Side Chains at the Interface of a Minibinder and FadM

The starting design is an 82-residue minibinder, modelled with its third strand alongside a strand of the target, the long-chain acyl-CoA thioesterase FadM from Candidatus Cloacimonadota.

Target sequence: MIFEFRKRIYGYECDVYGHLNNANYLQILECARSEAMLEMDMSITRMRERNLQIFIRSFSLDYRKAIDLEEVIIVRSWYDKLTRVKGHWIQEILNSRQELCFRAEMIVVFASEGRSQRLPQDVYELFLSYKEPASDADPER

Starting binder: GPPALDEIQVELQKFESGRVRVFIAYPNGKAEIRYPPPSATEEEIKAVIREALREAAGLDDADGLLDRLDFDYPKMSNSDDQ

The two are predicted to dock like this:
């Protein structure tokens, strides 16, 4: 499943040139992931009730096109790889003209109480049911 | 070929939790983020950056960049939890 998060860009999020500030991209991406988790009925709060955490191990970011003040953006979020211990998330931001402005790829790891944790079978099967097919031969080396 | 060292920008930030975020910006509009452990020494943080530069940019010699890093971290007020 590809999750979508729609948001208007406001002045407090922009630099002096009226473009979305690069640091604020990460916060918008987090909101989009949180909404995706809610849609899967496994919110961050529900994960915590089960003593499960998701940590980002790494980001790779590609700033392609500036996003302007008052643009309505769509954040597209999905994962194309999932094991019981890690996932590969992809997030893209489209502007109002459907142009790709930004792409992020991230490795996430599952944890409990600060230690690596295998996902419980039911959580793993739930997340697996929303996984997209791998789009390319090998992002893992 | 790999970017010149003076075209790469590195920013170090520390959360209230003690978690460190390493942000690496390349001249082609790409960036990488890494999260060393809170107890990481300056040399361990440099090792994380060196590995990221090798993996993402094919850069095998980063000493000129690493030697000029500023470890006087700016304060961060944001949550580091995802």
């Amino acid at each position: 499943m590809i999750f979508e998060f729609r948001k208007r860009i406001y002045g407090y999020e922009c630099d002096v040139y009226g473009h979305l500030n690069n640091a604020n991209y990460l916060q918008i991406l987090e909101c989009a992931r949180s909404e995706a988790m809610l849609e899967m009925d496994m919110s961050i709060t529900r994960m915590r009730e089960r003593n499960l955490q998701i940590f980002i191990r790494s980001f790779s970011l590609d700033y392609r096109k500036a996003i302007d003040l008052e643009e309505v953006i769509i954040v597209r979020s999905w994962y194309d790889k999932l094991t019981r211990v890690k996932g590969h998330w992809i997030q893209e931001i489209l502007n109002s003209r459907q142009e790709l402005c930004f792409r992020a790829e991230m490795i996430v790891v599952f944890a409990s109480e600060g230690r690596s944790q295998r996902l419980p079978q039911d959580v793993y099967e739930l997340f697996l049911s929303y996984k997209e097919p791998a789009s390319d031969a090998d992002p893992e080396r | 070929g790999p970017p010149a060292l003076d075209e790469i920008q590195v920013e170090l930030q520390k959360f209230e939790s003690g978690r460190v975020r390493v942000f690496i910006a390349y001249p082609n509009g790409k960036a990488e983020i890494r999260y060393p452990p809170p107890s990481a020494t300056e040399e361990e943080i440099k090792a994380v950056i060196r590995e990221a530069l090798r993996e993402a940019a094919g850069l095998d010699d980063a000493d000129g960049l690493l030697d000029r890093l500023d470890f006087d971290y700016p304060k961060m007020s944001n949550s580091d939890d995802q």

Binder G29, A31 and I33 form backbone hydrogen bonds with target Y63, L61 and F59, respectively. A31 also rests against target L61, and I33 against target L26, F59 and L61. Binder K30 makes a salt bridge with target D62, while binder E32, R34 and Y35 meet target S60, S58 and I56.

All structures and binding outcomes here are computed, not measured. Each mutant is compared with the parent sequence, the best design so far, and every substitution is in the binder.

Problem. True or false: R to M at position 21, with I to K at position 33, weakens binding.

Solution. True: predicted binding is far weaker, with no reliable pose. R21 only grazes target L26, but I33 sits among target L26, F59 and L61. A charged lysine probably suits that oily patch poorly, though the substitutions are not tested separately.

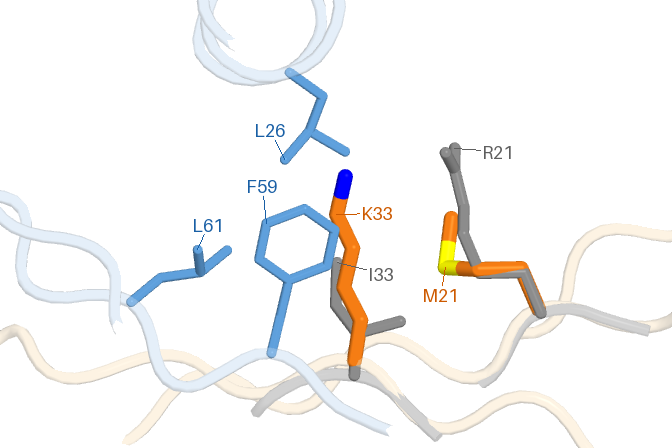
R to M at position 21 and I to K at position 33, overlaid on the parent pose by target L26, F59 and L61, with old side chains gray, new ones orange and target residues blue. In every panel, a dashed line is a polar contact in that particular model; a bond that most other predictions lack is treated as absent in the text.

Problem. Suppose V to A at position 48 is introduced. What happens to binding?

Solution. It is predicted to weaken. Neither residue in this first-helix position keeps contact with the target, and binder Q82 even gains a hydrogen bond to target E30. The contacts do not explain the loss; the smaller alanine may support the binder's fold less well.

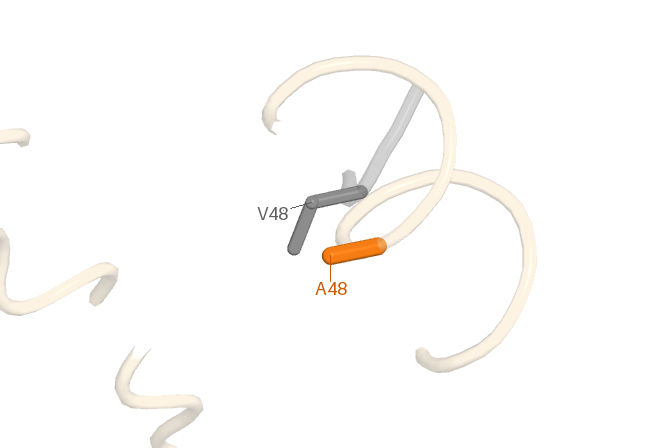
V to A at position 48, with no target residue near enough to draw.

Problem. Does G to P at position 29, with E to R at position 32, make a better or a worse binder?

Solution. A far worse one, by prediction, with no dependable pose. In the parent, G29 pairs with the backbone of target Y63, and E32 hydrogen-bonds to target S60. Proline lacks an amide hydrogen and restricts the backbone, so it plausibly disrupts strand pairing, though arginine may contribute.

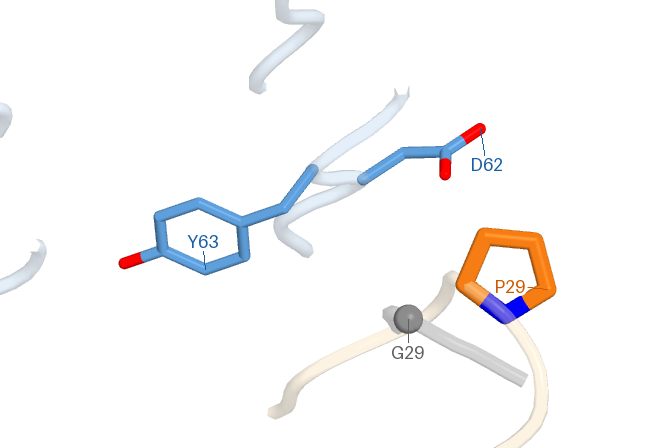
G to P at position 29, overlaid on the parent pose by target D62 and Y63.

Problem. How does K to S at position 30, with I to V at position 33, alter the interaction?

Solution. The predicted interaction is greatly diminished, and the placement becomes uncertain. Serine cannot reproduce the salt bridge to target D62, and valine offers less carbon to target L26, F59 and L61. Either loss could matter.

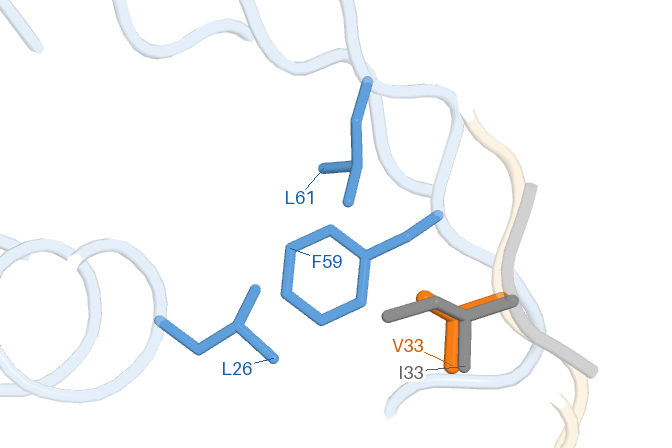
I to V at position 33, overlaid on the parent pose by target L26, F59 and L61.

Problem. True or false: A to L at position 31, with I to Y at position 33, weakens binding.

Solution. True: predicted binding falls sharply, and no trustworthy pose emerges. Both original side chains touch target L61. Enlarging them together may hold the strands too far apart for backbone hydrogen bonding.

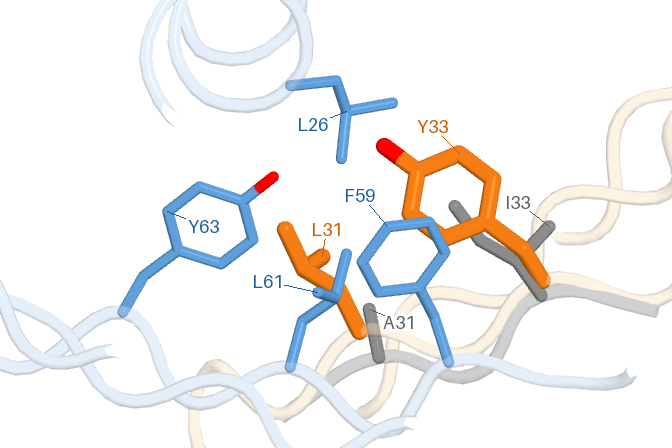
A to L at position 31 and I to Y at position 33, overlaid on the parent pose by target L26, F59, L61 and Y63.

Problem. Suppose we introduce R to E at position 34. What follows?

Solution. Binding is expected to weaken. Arginine lies against target S58, whereas glutamate only brushes R57 and S58, and binder E32 loses its hold on target S60. The shorter, oppositely charged side chain seems to unsettle this stretch.

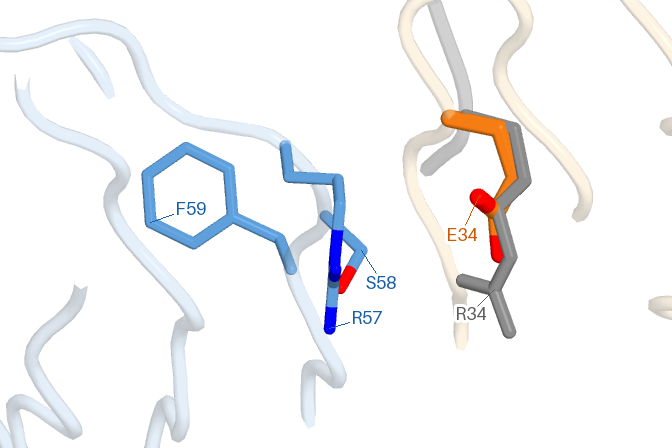
R to E at position 34, by target R57, S58 and F59.

Problem. Is the binder better or worse with F to A at position 23 and I to M at position 33?

Solution. Worse, the model predicts. Alanine gives up the light contact of F23 with target L61 and Y63. Methionine keeps the backbone pairing and still meets target L26 and F59, but loses L61. Thinner coverage of L61 may outweigh new contacts with target F55, R57 and D62, though neither substitution can be singled out.

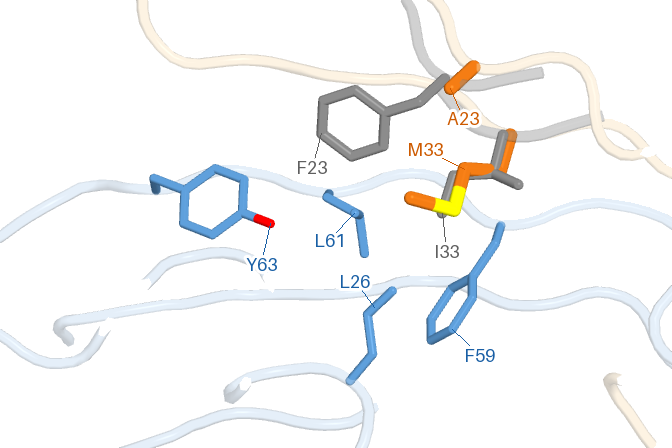
F to A at position 23 and I to M at position 33, by target L26, F59, L61 and Y63.

Problem. How does F to W at position 23 alter the interaction?

Solution. The predicted interaction is enhanced. From the binder's second strand, phenylalanine only skims target L61 and Y63, while tryptophan settles against L61 and the target's helical A23 and L26. Its larger ring system probably buries more nonpolar surface. This mutant becomes the parent sequence.

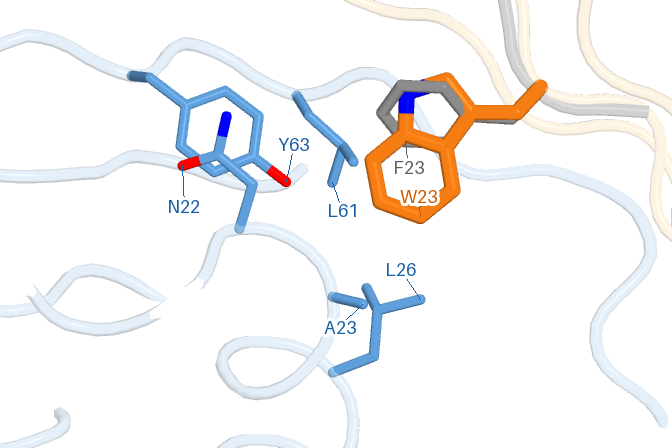
F to W at position 23, by target N22, A23, L26, L61 and Y63.

Problem. True or false: A to M at position 31 weakens binding.

Solution. True, and the predicted loss is large. Methionine keeps the contacts with target L61 and reaches Y63, but binder G29 loses its backbone bond to Y63 and binder K30 its salt bridge to D62. Although binder Y35 gains pairing with target R57, the added bulk appears to pry open the strand's other end.

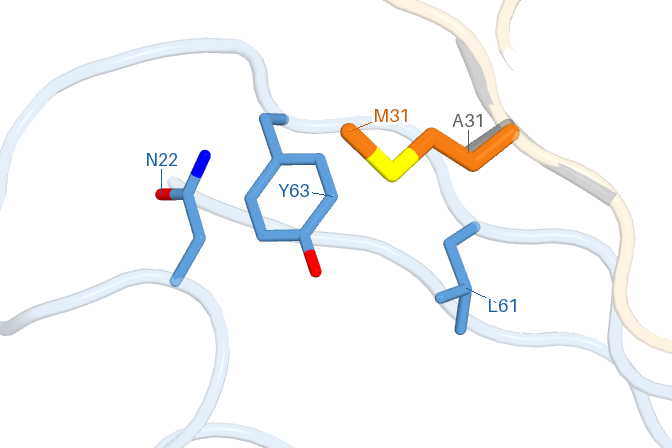
A to M at position 31, by target N22, L61 and Y63.

Problem. Suppose we combine A to N at position 25 with Y to F at position 26. What happens?

Solution. Predicted binding improves, and both substitutions join the parent sequence. Neither second-strand position holds a contact with the target before or after, so the contacts offer no explanation. An effect on the binder's own shape is possible, but cannot be assigned to either substitution.

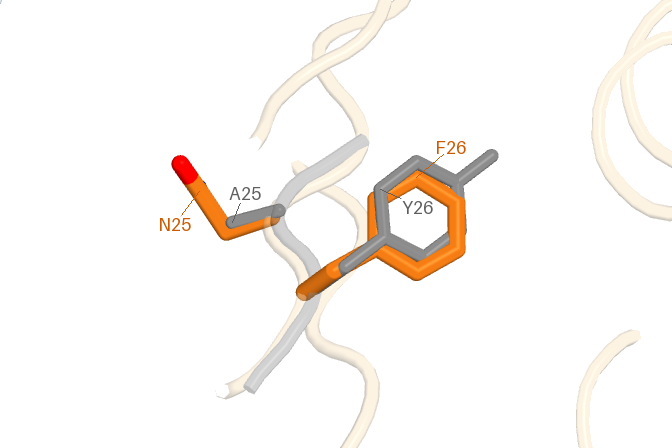
A to N at position 25 and Y to F at position 26, with no target residue near enough to draw.

Problem. Does N to E at position 28 give a better or a worse binder?

Solution. Neither; predicted binding stays comparable, and the parent is kept. This loop position now brushes target D62 and Y63, and binder K30 lies more closely against D62. Binder R34 loses a hydrogen bond it makes in the parent to the target F59 backbone, with no evident net cost.

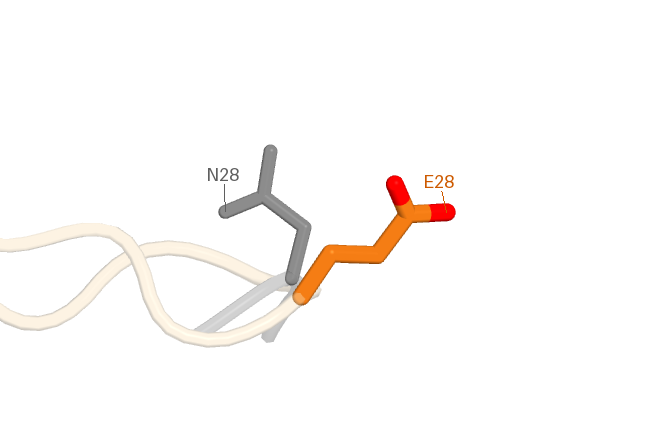
N to E at position 28, shown without target residues.

Problem. How does N to E at position 28, with D to N at position 72, alter the interaction?

Solution. The predicted interaction is essentially unaltered. E28 again grazes target D62 and Y63, and K30 again leans on D62. Position 72 lies in a loop off the interface, where removing a charge seems to matter little.

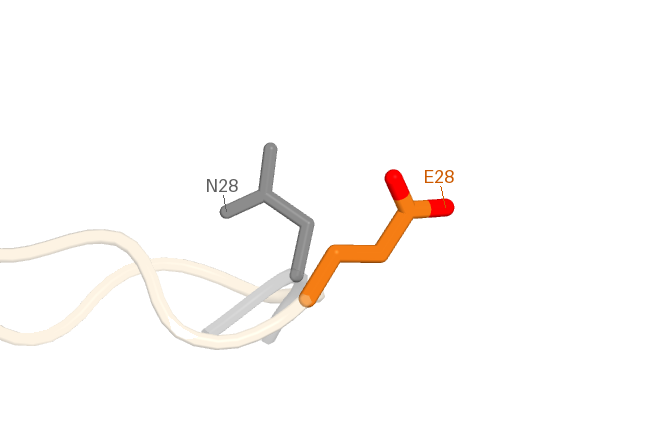
N to E at position 28, with no target residue drawn.

Problem. True or false: D to E at position 63, with D to N at position 70, weakens binding.

Solution. False; predicted binding barely shifts. These second-helix and loop positions do not engage the target in either version, and both remain polar.

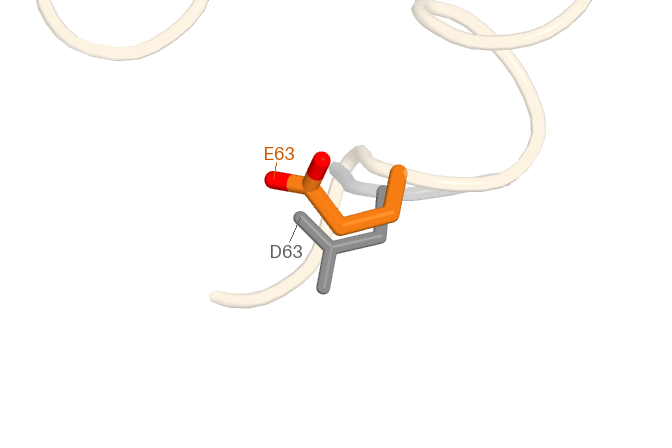
D to E at position 63, with no target residue near enough to draw.

Problem. Suppose N to E at position 28 comes with S to G at position 39. What happens?

Solution. Little change is predicted. Neither loop position holds the target, before or after. Binder K30 nestles against target D62 and binder Y35 pairs with the target R57 backbone, yet these additions bring no clear gain.

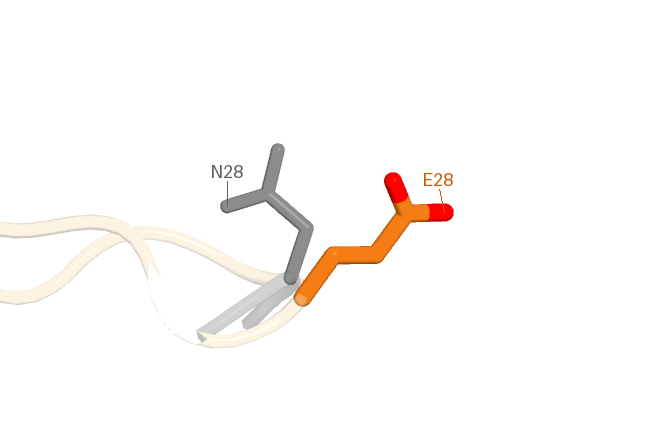
N to E at position 28, shown without target residues.

Problem. Would you judge the binder better or worse with R to M at position 34?

Solution. Worse, according to the prediction. Arginine rests on target S58 and hydrogen-bonds to the F59 backbone, while methionine merely grazes R57 and S58. New pairing between binder Y35 and target R57 does not compensate. Since glutamate also fares worse, arginine's reach and polar tip together seem to suit this site.

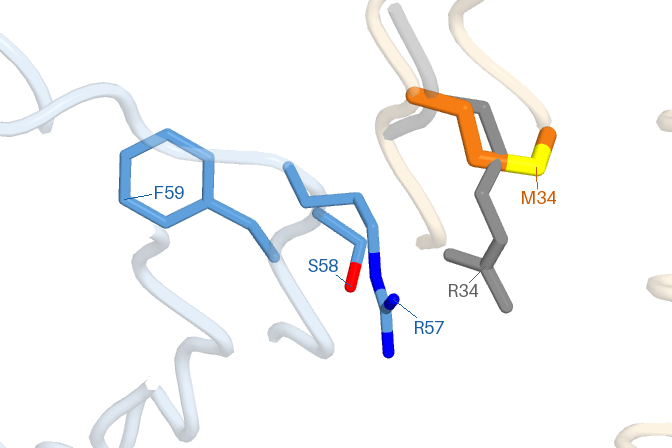
R to M at position 34, by target R57, S58 and F59.

Problem. How does A to G at position 31, with Q to H at position 82, alter the interaction?

Solution. The predicted interaction is greatly diminished, and the binder adopts a different pose. Position 31 now pairs with target F59 instead of L61, while terminal position 82 still only skims target E30 and F55, plus I54. Losing alanine's methyl group may let the strand slip, though glycine is not tested alone.

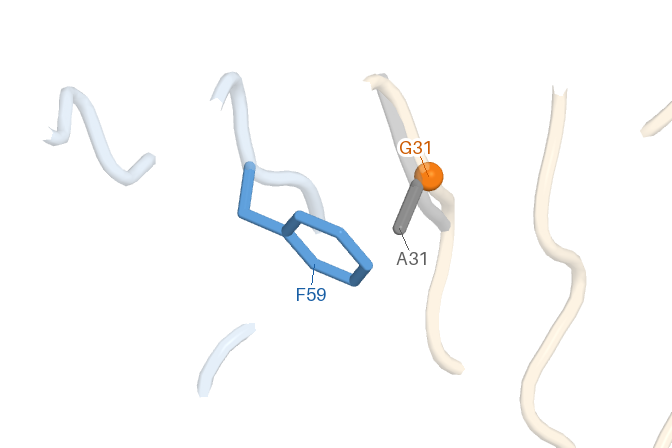
A to G at position 31, by target F59, with the old binder overlaid on the new pose.

Problem. True or false: D to E at position 63, by itself, weakens binding.

Solution. False; predicted binding is much the same. The side chain lengthens, keeps its charge and remains off the interface.

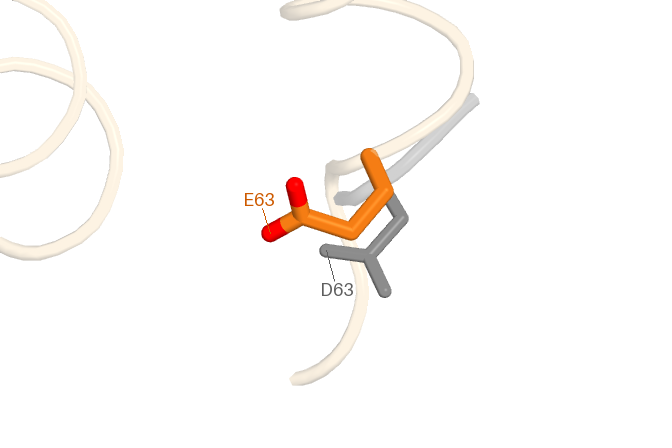
D to E at position 63, with no target residue near enough to draw.

Problem. Suppose E to R at position 32 is introduced alone. What happens?

Solution. Little change is expected, and the parent stays. Arginine, like glutamate, lies against target S60 and hydrogen-bonds to it, as a serine hydroxyl can partner either charge. Added contacts from binder Y35 to target R57 and binder Q82 to target R33 bring no clear benefit. This points to proline as the likelier cause of the earlier paired loss, although the parent differs.

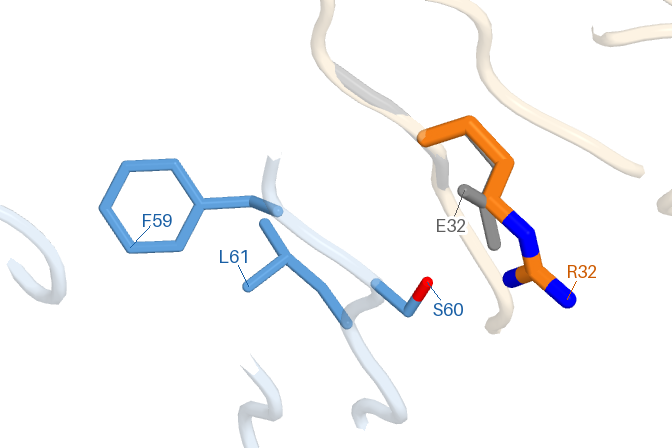
E to R at position 32, by target F59, S60 and L61.

The best design overall carries F to W at position 23, A to N at position 25 and Y to F at position 26. It is predicted to bind far better than the start, with a confidently modelled interface.

Final binder: GPPALDEIQVELQKFESGRVRVWINFPNGKAEIRYPPPSATEEEIKAVIREALREAAGLDDADGLLDRLDFDYPKMSNSDDQ

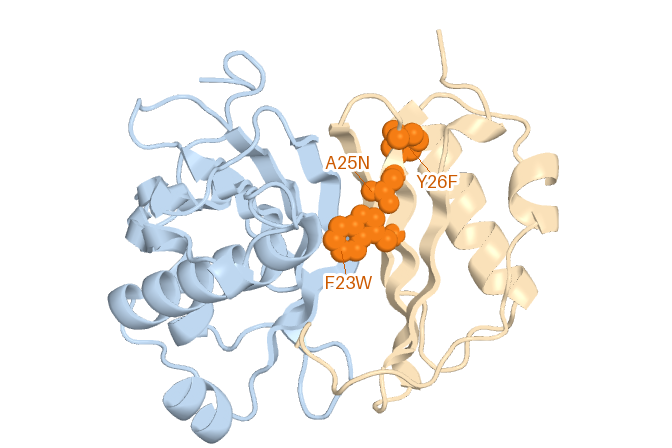
The final complex, with the target pale blue, the binder pale orange and the side chains that differ from the start as orange spheres.

The predictions favor a binder strand, positions 29 to 35, paired with the backbone of target F59, L61 and Y63. They favor tryptophan at binder position 23 against target A23 and L26, small alanine at 31 against L61, and arginine at 34 by S58 and F59. Glycine at 29, lysine at 30 opposite target D62, and isoleucine at 33 among L26, F59 and L61 look worth keeping, though they are changed only in pairs. Position 32 accepts either glutamate or arginine beside target S60, and Y35, never varied, covers target I56 and F59.

Away from the interface, the predictions favor V48 and the N25 and F26 pair, and are indifferent to the other loop and second-helix changes that stand apart from it. They argue against bulk at position 31, glutamate or methionine at 34, and probably proline at 29, glycine at 31 or charge at 33. Extra contacts elsewhere are not predicted to make up for disturbing this strand.